Designing a minibinder for a Streptomyces DUF6299 family protein

The binder covers a largely hydrophobic patch of strands and neighbouring loops on its target, a DUF6299 family protein from an unclassified Streptomyces.

Target sequence: MVGPLSASAGAQLSSNTVTIDQVGRIASDGAITLTGTYRCSSQPVGPVLIGSQAIQGSSRVHLEGVVATCDGQQRSWRATGRGTETLVPGAASSEATLLHLDFSHGLVPFPKVLTSGTGSLRLQRS

Starting minibinder, 83 residues: MKKLRLRVAGGKAEVLEMDPRLDLSVLSPKLLKLILKKLISKPASKEDIEKFFMRVFKIMNVEVEKVRVYKGKGSMELIIYQN

Modelled complex:
């Protein structure tokens, strides 16, 4: 079942969700790739972004932001990034956030967290 | 200190300087260009724009030392500093 855990809840019809697949990839040059699913409803003016990160011990790598499509449909996401800290194959953890930069609030956009998720992660060499 | 310096003027946005070690999470250079293009025509103060960026970084748990905005006539520069 695609994104089934979040999709099977009754609140999913009116709620935003984000999931992170339990397996992530680490390239030979150290770049991390994570994947998952998300769903978000239509938002006021301003982009919705998916931010994600991999965490291992005291090390953290933020992945490059991805623009989300918020049309109420479950969709997949994929992000890649390489930080200055080194991650290795093995156990890790992950976080993902749907962030709306809401331009309907006056002169500057206002950042709103629509939803976030965390998960266990296994990094595998790709 | 690692920095990104970006300028918007004449309807064009360009990266003037970017340390390859920067980690800005969701605020990629491409998105920064789009955001600044939208902000250049608005009367928002440099301080409010600086606070908006710092708020995004705080929400995303990205360590950023400071953000500086310089507004000119029809132009804007953004500098982000990261340790």
């Amino acid at each position: 079942m695609v994104g089934p855990l979040s999709a099977s809840a009754g609140a999913q019809l009116s709620s935003n969700t984000v999931t992170i697949d339990q397996v992530g990839r680490i390239a030979s040059d150290g770049a991390i790739t994570l994947t998952g699913t998300y769903r978000c409803s239509s938002q006021p003016v301003g982009p919705v972004l998916i931010g994600s990160q991999a965490i291992q011990g005291s090390s953290r790598v933020h992945l490059e932001g991805v623009v989300a499509t918020c049309d109420g449909q479950q969709r997949s996401w994929r992000a890649t990034g390489r930080g200055t800290e080194t991650l290795v194959p093995g156990a890790a953890s992950s976080e993902a956030t749907l962030l709306h930069l809401d331009f309907s609030h006056g002169l500057v956009p206002f950042p709103k967290v629509l939803t976030s998720g965390t998960g266990s992660l296994r990094l595998q060499r790709s | 200190m690692k920095k990104l310096r970006l300028r918007v003027a004449g309807g064009k946005a360009e990266v003037l300087e970017m340390d390859p070690r920067l980690d800005l999470s969701v605020l990629s250079p491409k998105l920064l260009k789009l955001i600044l293009k939208k902000l250049i025509s608005k009367p928002a103060s440099k301080e409010d724009i600086e606070k908006f960026f710092m708020r995004v970084f705080k929400i995303m748990n990205v360590e950023v030392e400071k953000v500086r905005v310089y507004k000119g006539k029809g132009s804007m520069e953004l500098i982000i500093y990261q340790n």

At the start, binder helix 1 lies against target L49, F103 and V108, while helix 2 covers target G51, T97, L99, L101, P109 and P111. Binder loops meet target H62, G65, T84 and L107. All structures and binding effects here are computed, and experiments might show something different. Each design is built from the best one so far, the incumbent, and compared with it.

1. What does S45K, in the binder loop between the helices, do? Prediction: A gain, and this design becomes the incumbent. Neither serine nor lysine keeps a steady contact with the target, although binder M60 picks up a backbone hydrogen bond to target H62. The contacts do not show how the lysine brings this about.

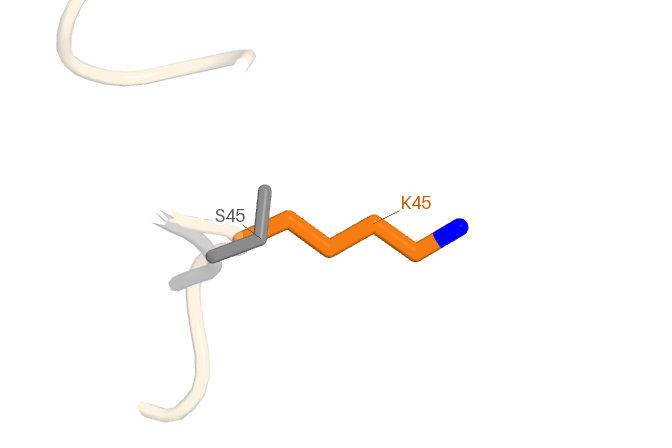
Close-up of S45K, with the old side chain gray and the new one orange; target residues, blue in these close-ups, are too distant to appear here. Each close-up shows one of several predicted models, with close polar atoms joined by dashes; a bond that most other predictions lack is treated as absent in the text.

2. What if binder loop residue V26 becomes aromatic, as V26Y? Prediction: Essentially no change, so valine stays. Valine rests against target L49 and G65, whereas tyrosine reaches G51, G65 and L99 and makes a backbone hydrogen bond with G65. Meanwhile binder I59 and M60 lose touch with target L99 and G51 respectively, so the ring may merely take over surface that was already covered.

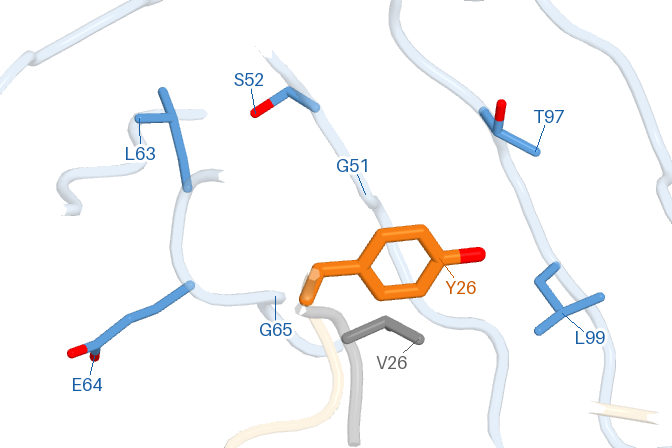
V26Y among target G51, S52, L63, E64, G65, T97 and L99.

3. How do R55F in helix 2 and V62I in the following loop fare together? Prediction: The pair brings a loss and is dropped. The new side chains keep the old partners, target P111 and H62 respectively. Binder S25 gains a hydrogen bond to the backbone of target L63, but binder M60 loses its bond to target H62. Neither mutation can be blamed alone.

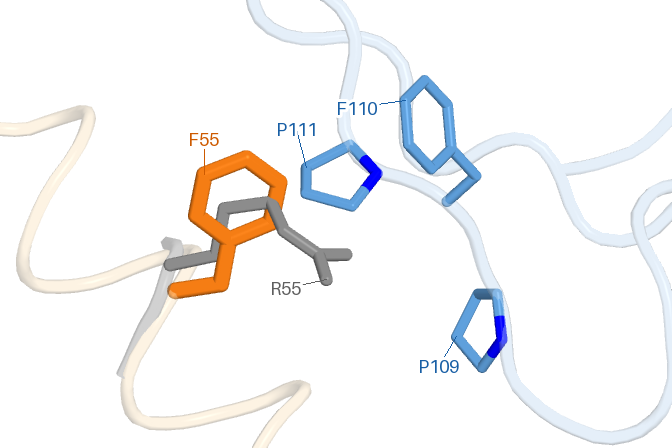
R55F beside target P109, F110 and P111.

4. What happens when V62I is paired with another loop mutation, D23N? Prediction: This is a gain, and both join S45K in the incumbent. Binder D23 touches and hydrogen-bonds to target H62, while N23 bonds to the backbones of target H62 and R82. Binder I62 meets target H62 as valine did. Unlike aspartate, asparagine can donate side-chain hydrogen bonds to backbone carbonyls, which may help here, but the effect of D23N is not isolated.

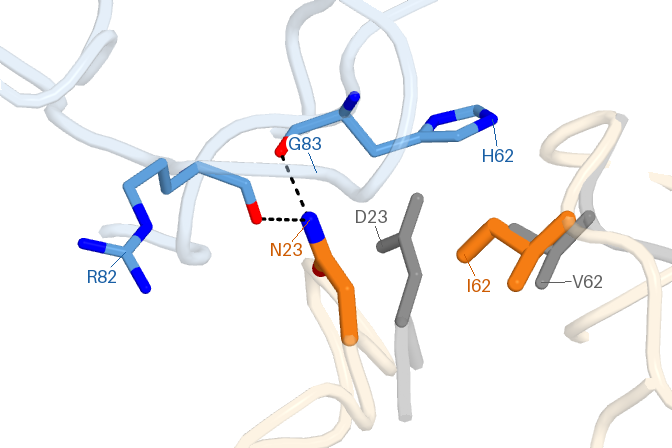
D23N and V62I with target H62, R82 and G83.

5. What comes of adding a hydroxyl in helix 2 with F52Y? Prediction: A large loss, so phenylalanine stays. Binder F52 nestles among target L101, V108, P109 and P111. Tyrosine keeps the prolines but trades L101 and V108 for target F103 and F110, and binder N23 loses its hydrogen bonds to the target backbone. The hydroxyl probably fits this nonpolar site poorly, disturbing other parts of the interface as the ring moves.

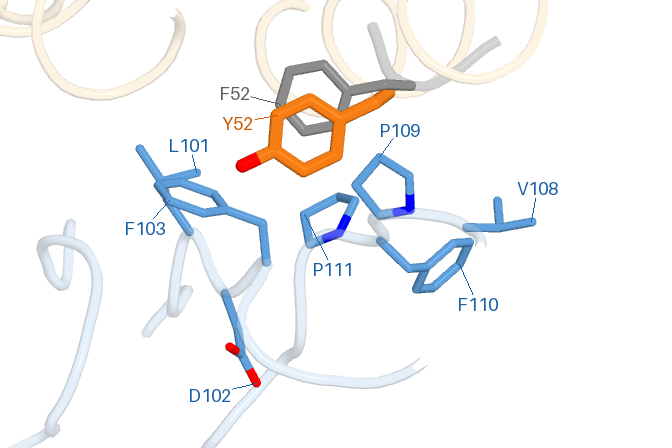
F52Y with target L101, F103, V108, P109, F110 and P111.

6. How does the binder respond to N23Y in the loop plus F52L in helix 2? Prediction: With a large loss, and the incumbent stands. The design cannot be placed reliably on the target, so its contacts are unknown. It gives up the amide that bonds to target H62 and R82 and the ring that sits between target L101 and P111, and either could matter.

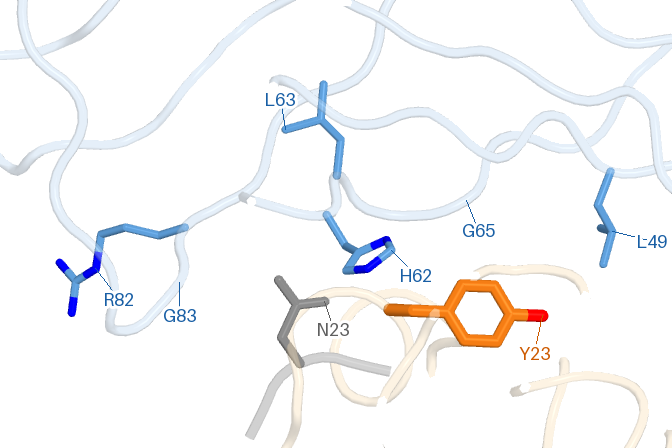
N23Y, laid onto the earlier design's pose, near target L49, H62, G65 and R82.

7. What about I49F together with F52Y, both in helix 2? Prediction: Another large loss, and neither is kept. Binder I49 only grazes target V108, while F49 leans on target P109. Binder Y52 again lacks the contacts with target L101 and V108, the binder shifts, and its N23 and S25 lose hydrogen bonds to the target backbone. The extra ring evidently does not rescue F52Y.

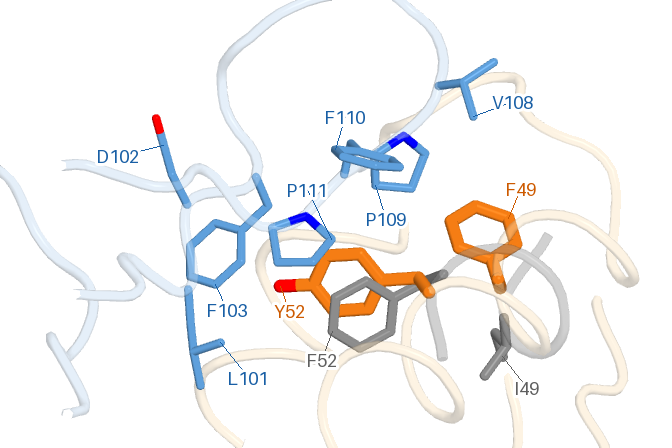
F52Y and I49F near target L101, F103, V108, P109 and P111.

8. What follows from reversing charges with K42E, between the helices, and R55E, in helix 2? Prediction: A loss follows, leaving the incumbent in place. Binder K42 lies along target L107, whereas E42 only brushes target F103 and H105. Binder E55 keeps target P111 but not F110, and the hydrogen bonds from binder N23 disappear. Glutamate may cover this nonpolar surface less well than the longer side chains do, though the mutations' shares cannot be separated.

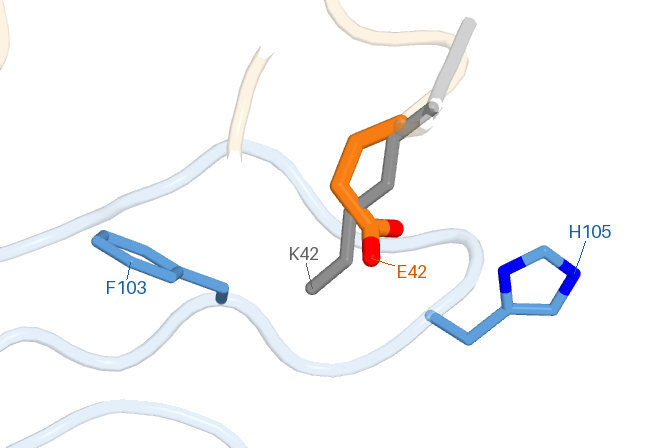
K42E near target F103 and H105, with the old binder laid onto the new pose.

9. Does the loop mutation R21K make a difference? Prediction: Little or none, and arginine is retained. In the incumbent, binder R21 has no lasting contact with the target, and lysine makes none either. Exchanging one positive side chain for another here plausibly leaves the interface as it was.

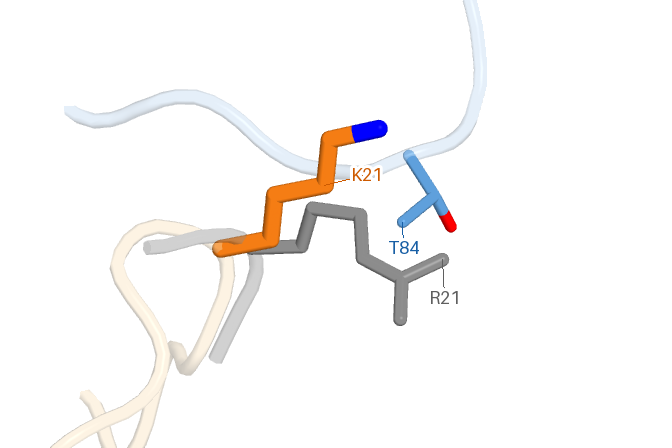
R21K near target T84.

10. What is the effect of removing a helix 1 side chain with I40G? Prediction: The design comes out about level and is not adopted. Neither residue engages the target steadily, although binder I35 loses its contact with target F103. Glycine often destabilizes helices, but no clear cost appears here.

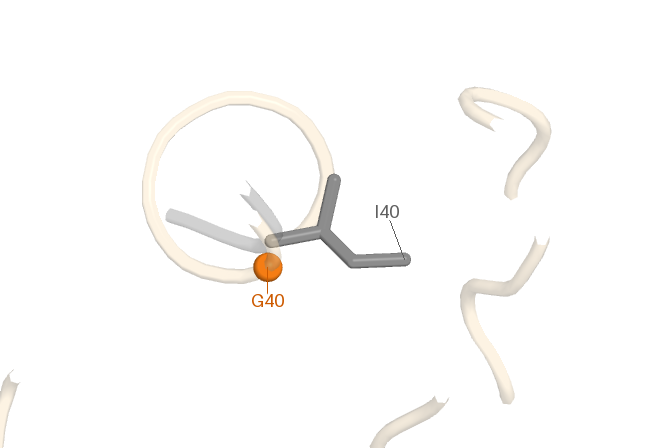
I40G, with no target residue close enough to be drawn.

11. What if helix 2 loses a positive charge through R55L? Prediction: No appreciable change, so the incumbent keeps arginine. Binder R55 touches target F110 and P111, while leucine touches only P111. This suggests that neither the charge nor the reach to F110 is essential.

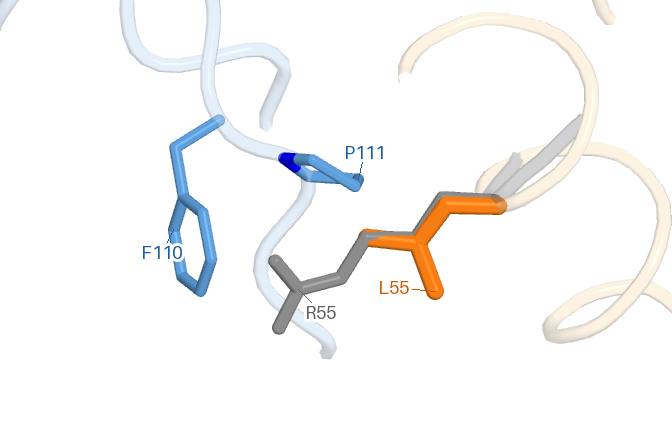
R55L beside target F110 and P111.

12. And if that position keeps its charge, with R55K? Prediction: Again a tie, and the mutation is set aside. Like leucine, lysine holds on to target P111 and lets go of F110. Arginine, leucine and lysine all offer aliphatic carbons to the proline ring, which may be enough at this position.

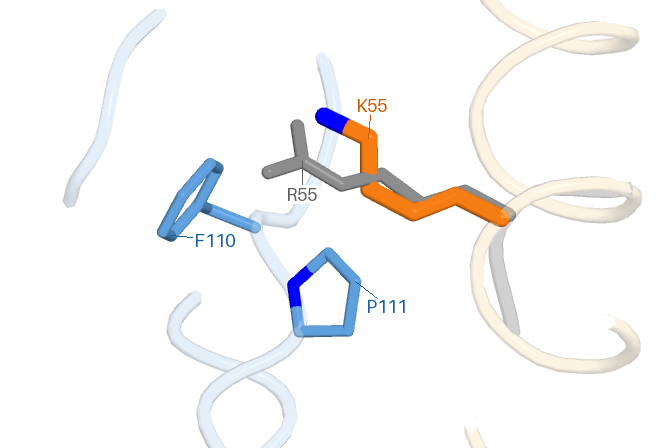
R55K beside target F110 and P111.

13. How does I59D, an acidic substitution in helix 2, turn out? Prediction: It produces a loss, and isoleucine remains. Binder I59 sits against target P111, which aspartate scarcely reaches, and binder I62 loses contact with target H62. A short, charged side chain is probably a poor partner for the nonpolar proline.

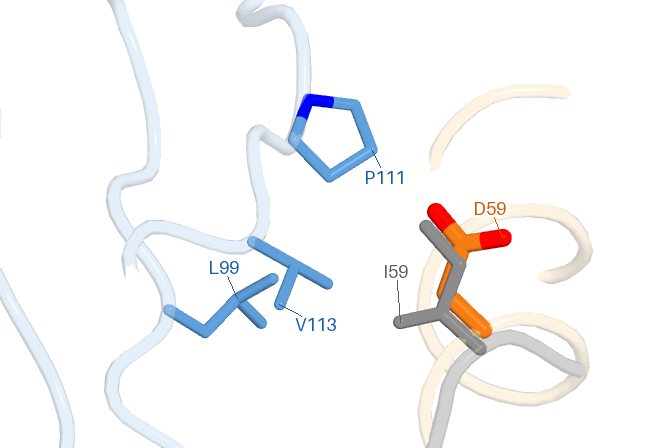
I59D with target L99, P111 and V113.

14. What does the binder loop mutation I62Y bring? Prediction: A loss, so it is not carried forward. Both isoleucine and tyrosine lie against target H62, and binder I59 even gains a contact with target L99. The contacts do not explain this outcome.

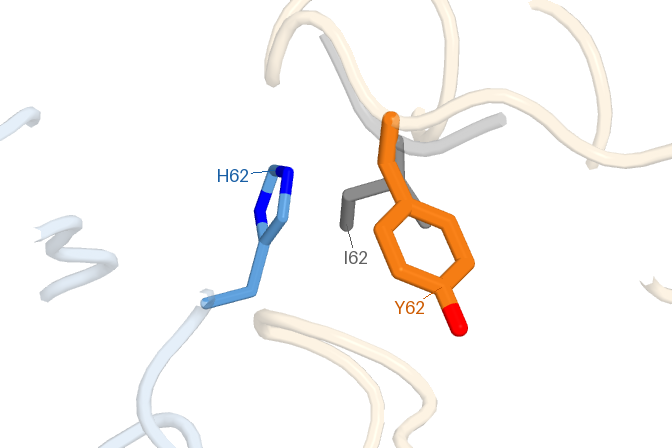
Binder mutation I62Y next to target H62.

15. How does helix 2 take a tryptophan, as I59W? Prediction: The result is a large loss, and the incumbent holds. Where isoleucine meets target P111, tryptophan spreads across target L99, P111, K112 and V113, and binder M60 loses its own contact with L99. The bulky ring may crowd its neighbour, so touching more of the target need not mean fitting it better.

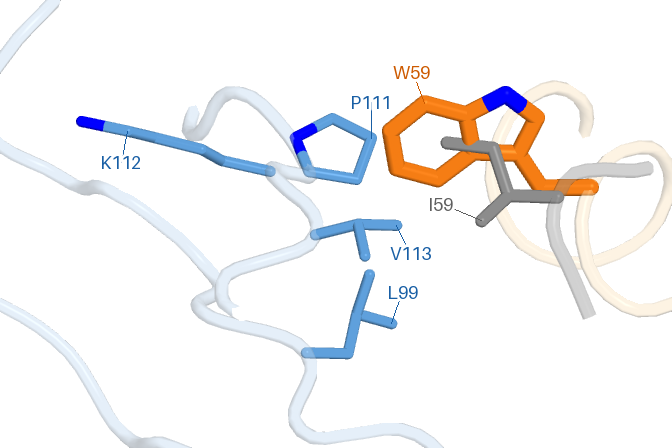
I59W among target L99, P111, K112 and V113.

16. What do R21E in the loop and M60E in helix 2 do together? Prediction: They cause a large loss and are discarded. Binder position 21 has no steady target contact before or after. Binder M60 covers target G51, T97 and L99, and glutamate keeps none of these contacts. The cost of burying a charge on these strands makes M60E the likelier cause, though it is not tested alone.

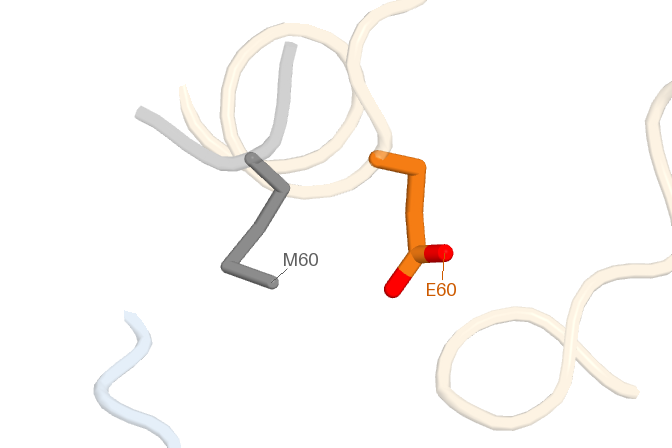
M60E, with the old binder laid onto the new pose and no target residue close enough to be drawn.

The best design overall is design 4, which carries D23N, S45K and V62I. It is a predicted gain over the start, and its interface is modelled with confidence.

Final sequence: MKKLRLRVAGGKAEVLEMDPRLNLSVLSPKLLKLILKKLISKPAKKEDIEKFFMRVFKIMNIEVEKVRVYKGKGSMELIIYQN

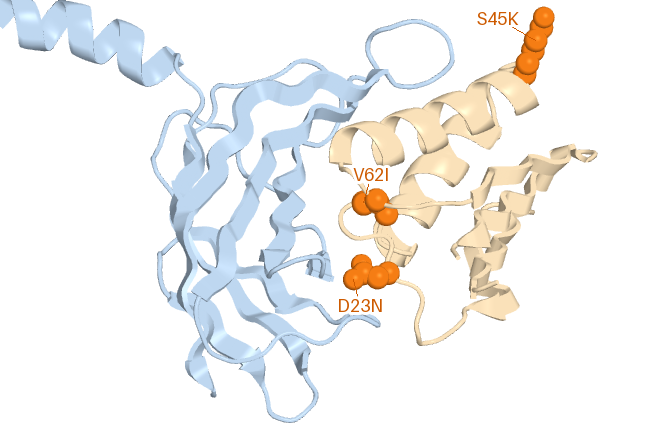
The final complex, with the target pale blue, the binder pale orange and the side chains of D23N, S45K and V62I as orange spheres.

What does this target want from a binder? The predictions favor a closely fitted nonpolar face on helix 2: phenylalanine at binder position 52 among target L101, V108, P109 and P111, isoleucine at 59 against target P111, and probably methionine at 60 over target G51, T97 and L99. Binder V26 and L31 cover target L49, while helix 1 and the loop after it cover target F103, L107 and V108.

Beside this patch, the predictions favor hydrogen bonds to the target backbone, from binder N23 to target H62 and R82 and from binder S25 to target L63 and G65. The support for binder N23 comes jointly with I62, and lysine is favored at binder position 45 without a steady contact to explain it. There is some freedom in the binder too: 55 tolerates leucine or lysine, 26 tyrosine, 21 lysine and 40 glycine.

The predictions disfavor tyrosine at binder position 52 or 62, and either aspartate or tryptophan at 59. They also disfavor the glutamate pairs at 42 and 55 and at 21 and 60. On this surface, matching a side chain's size and polarity to its site appears to matter more than adding contacts.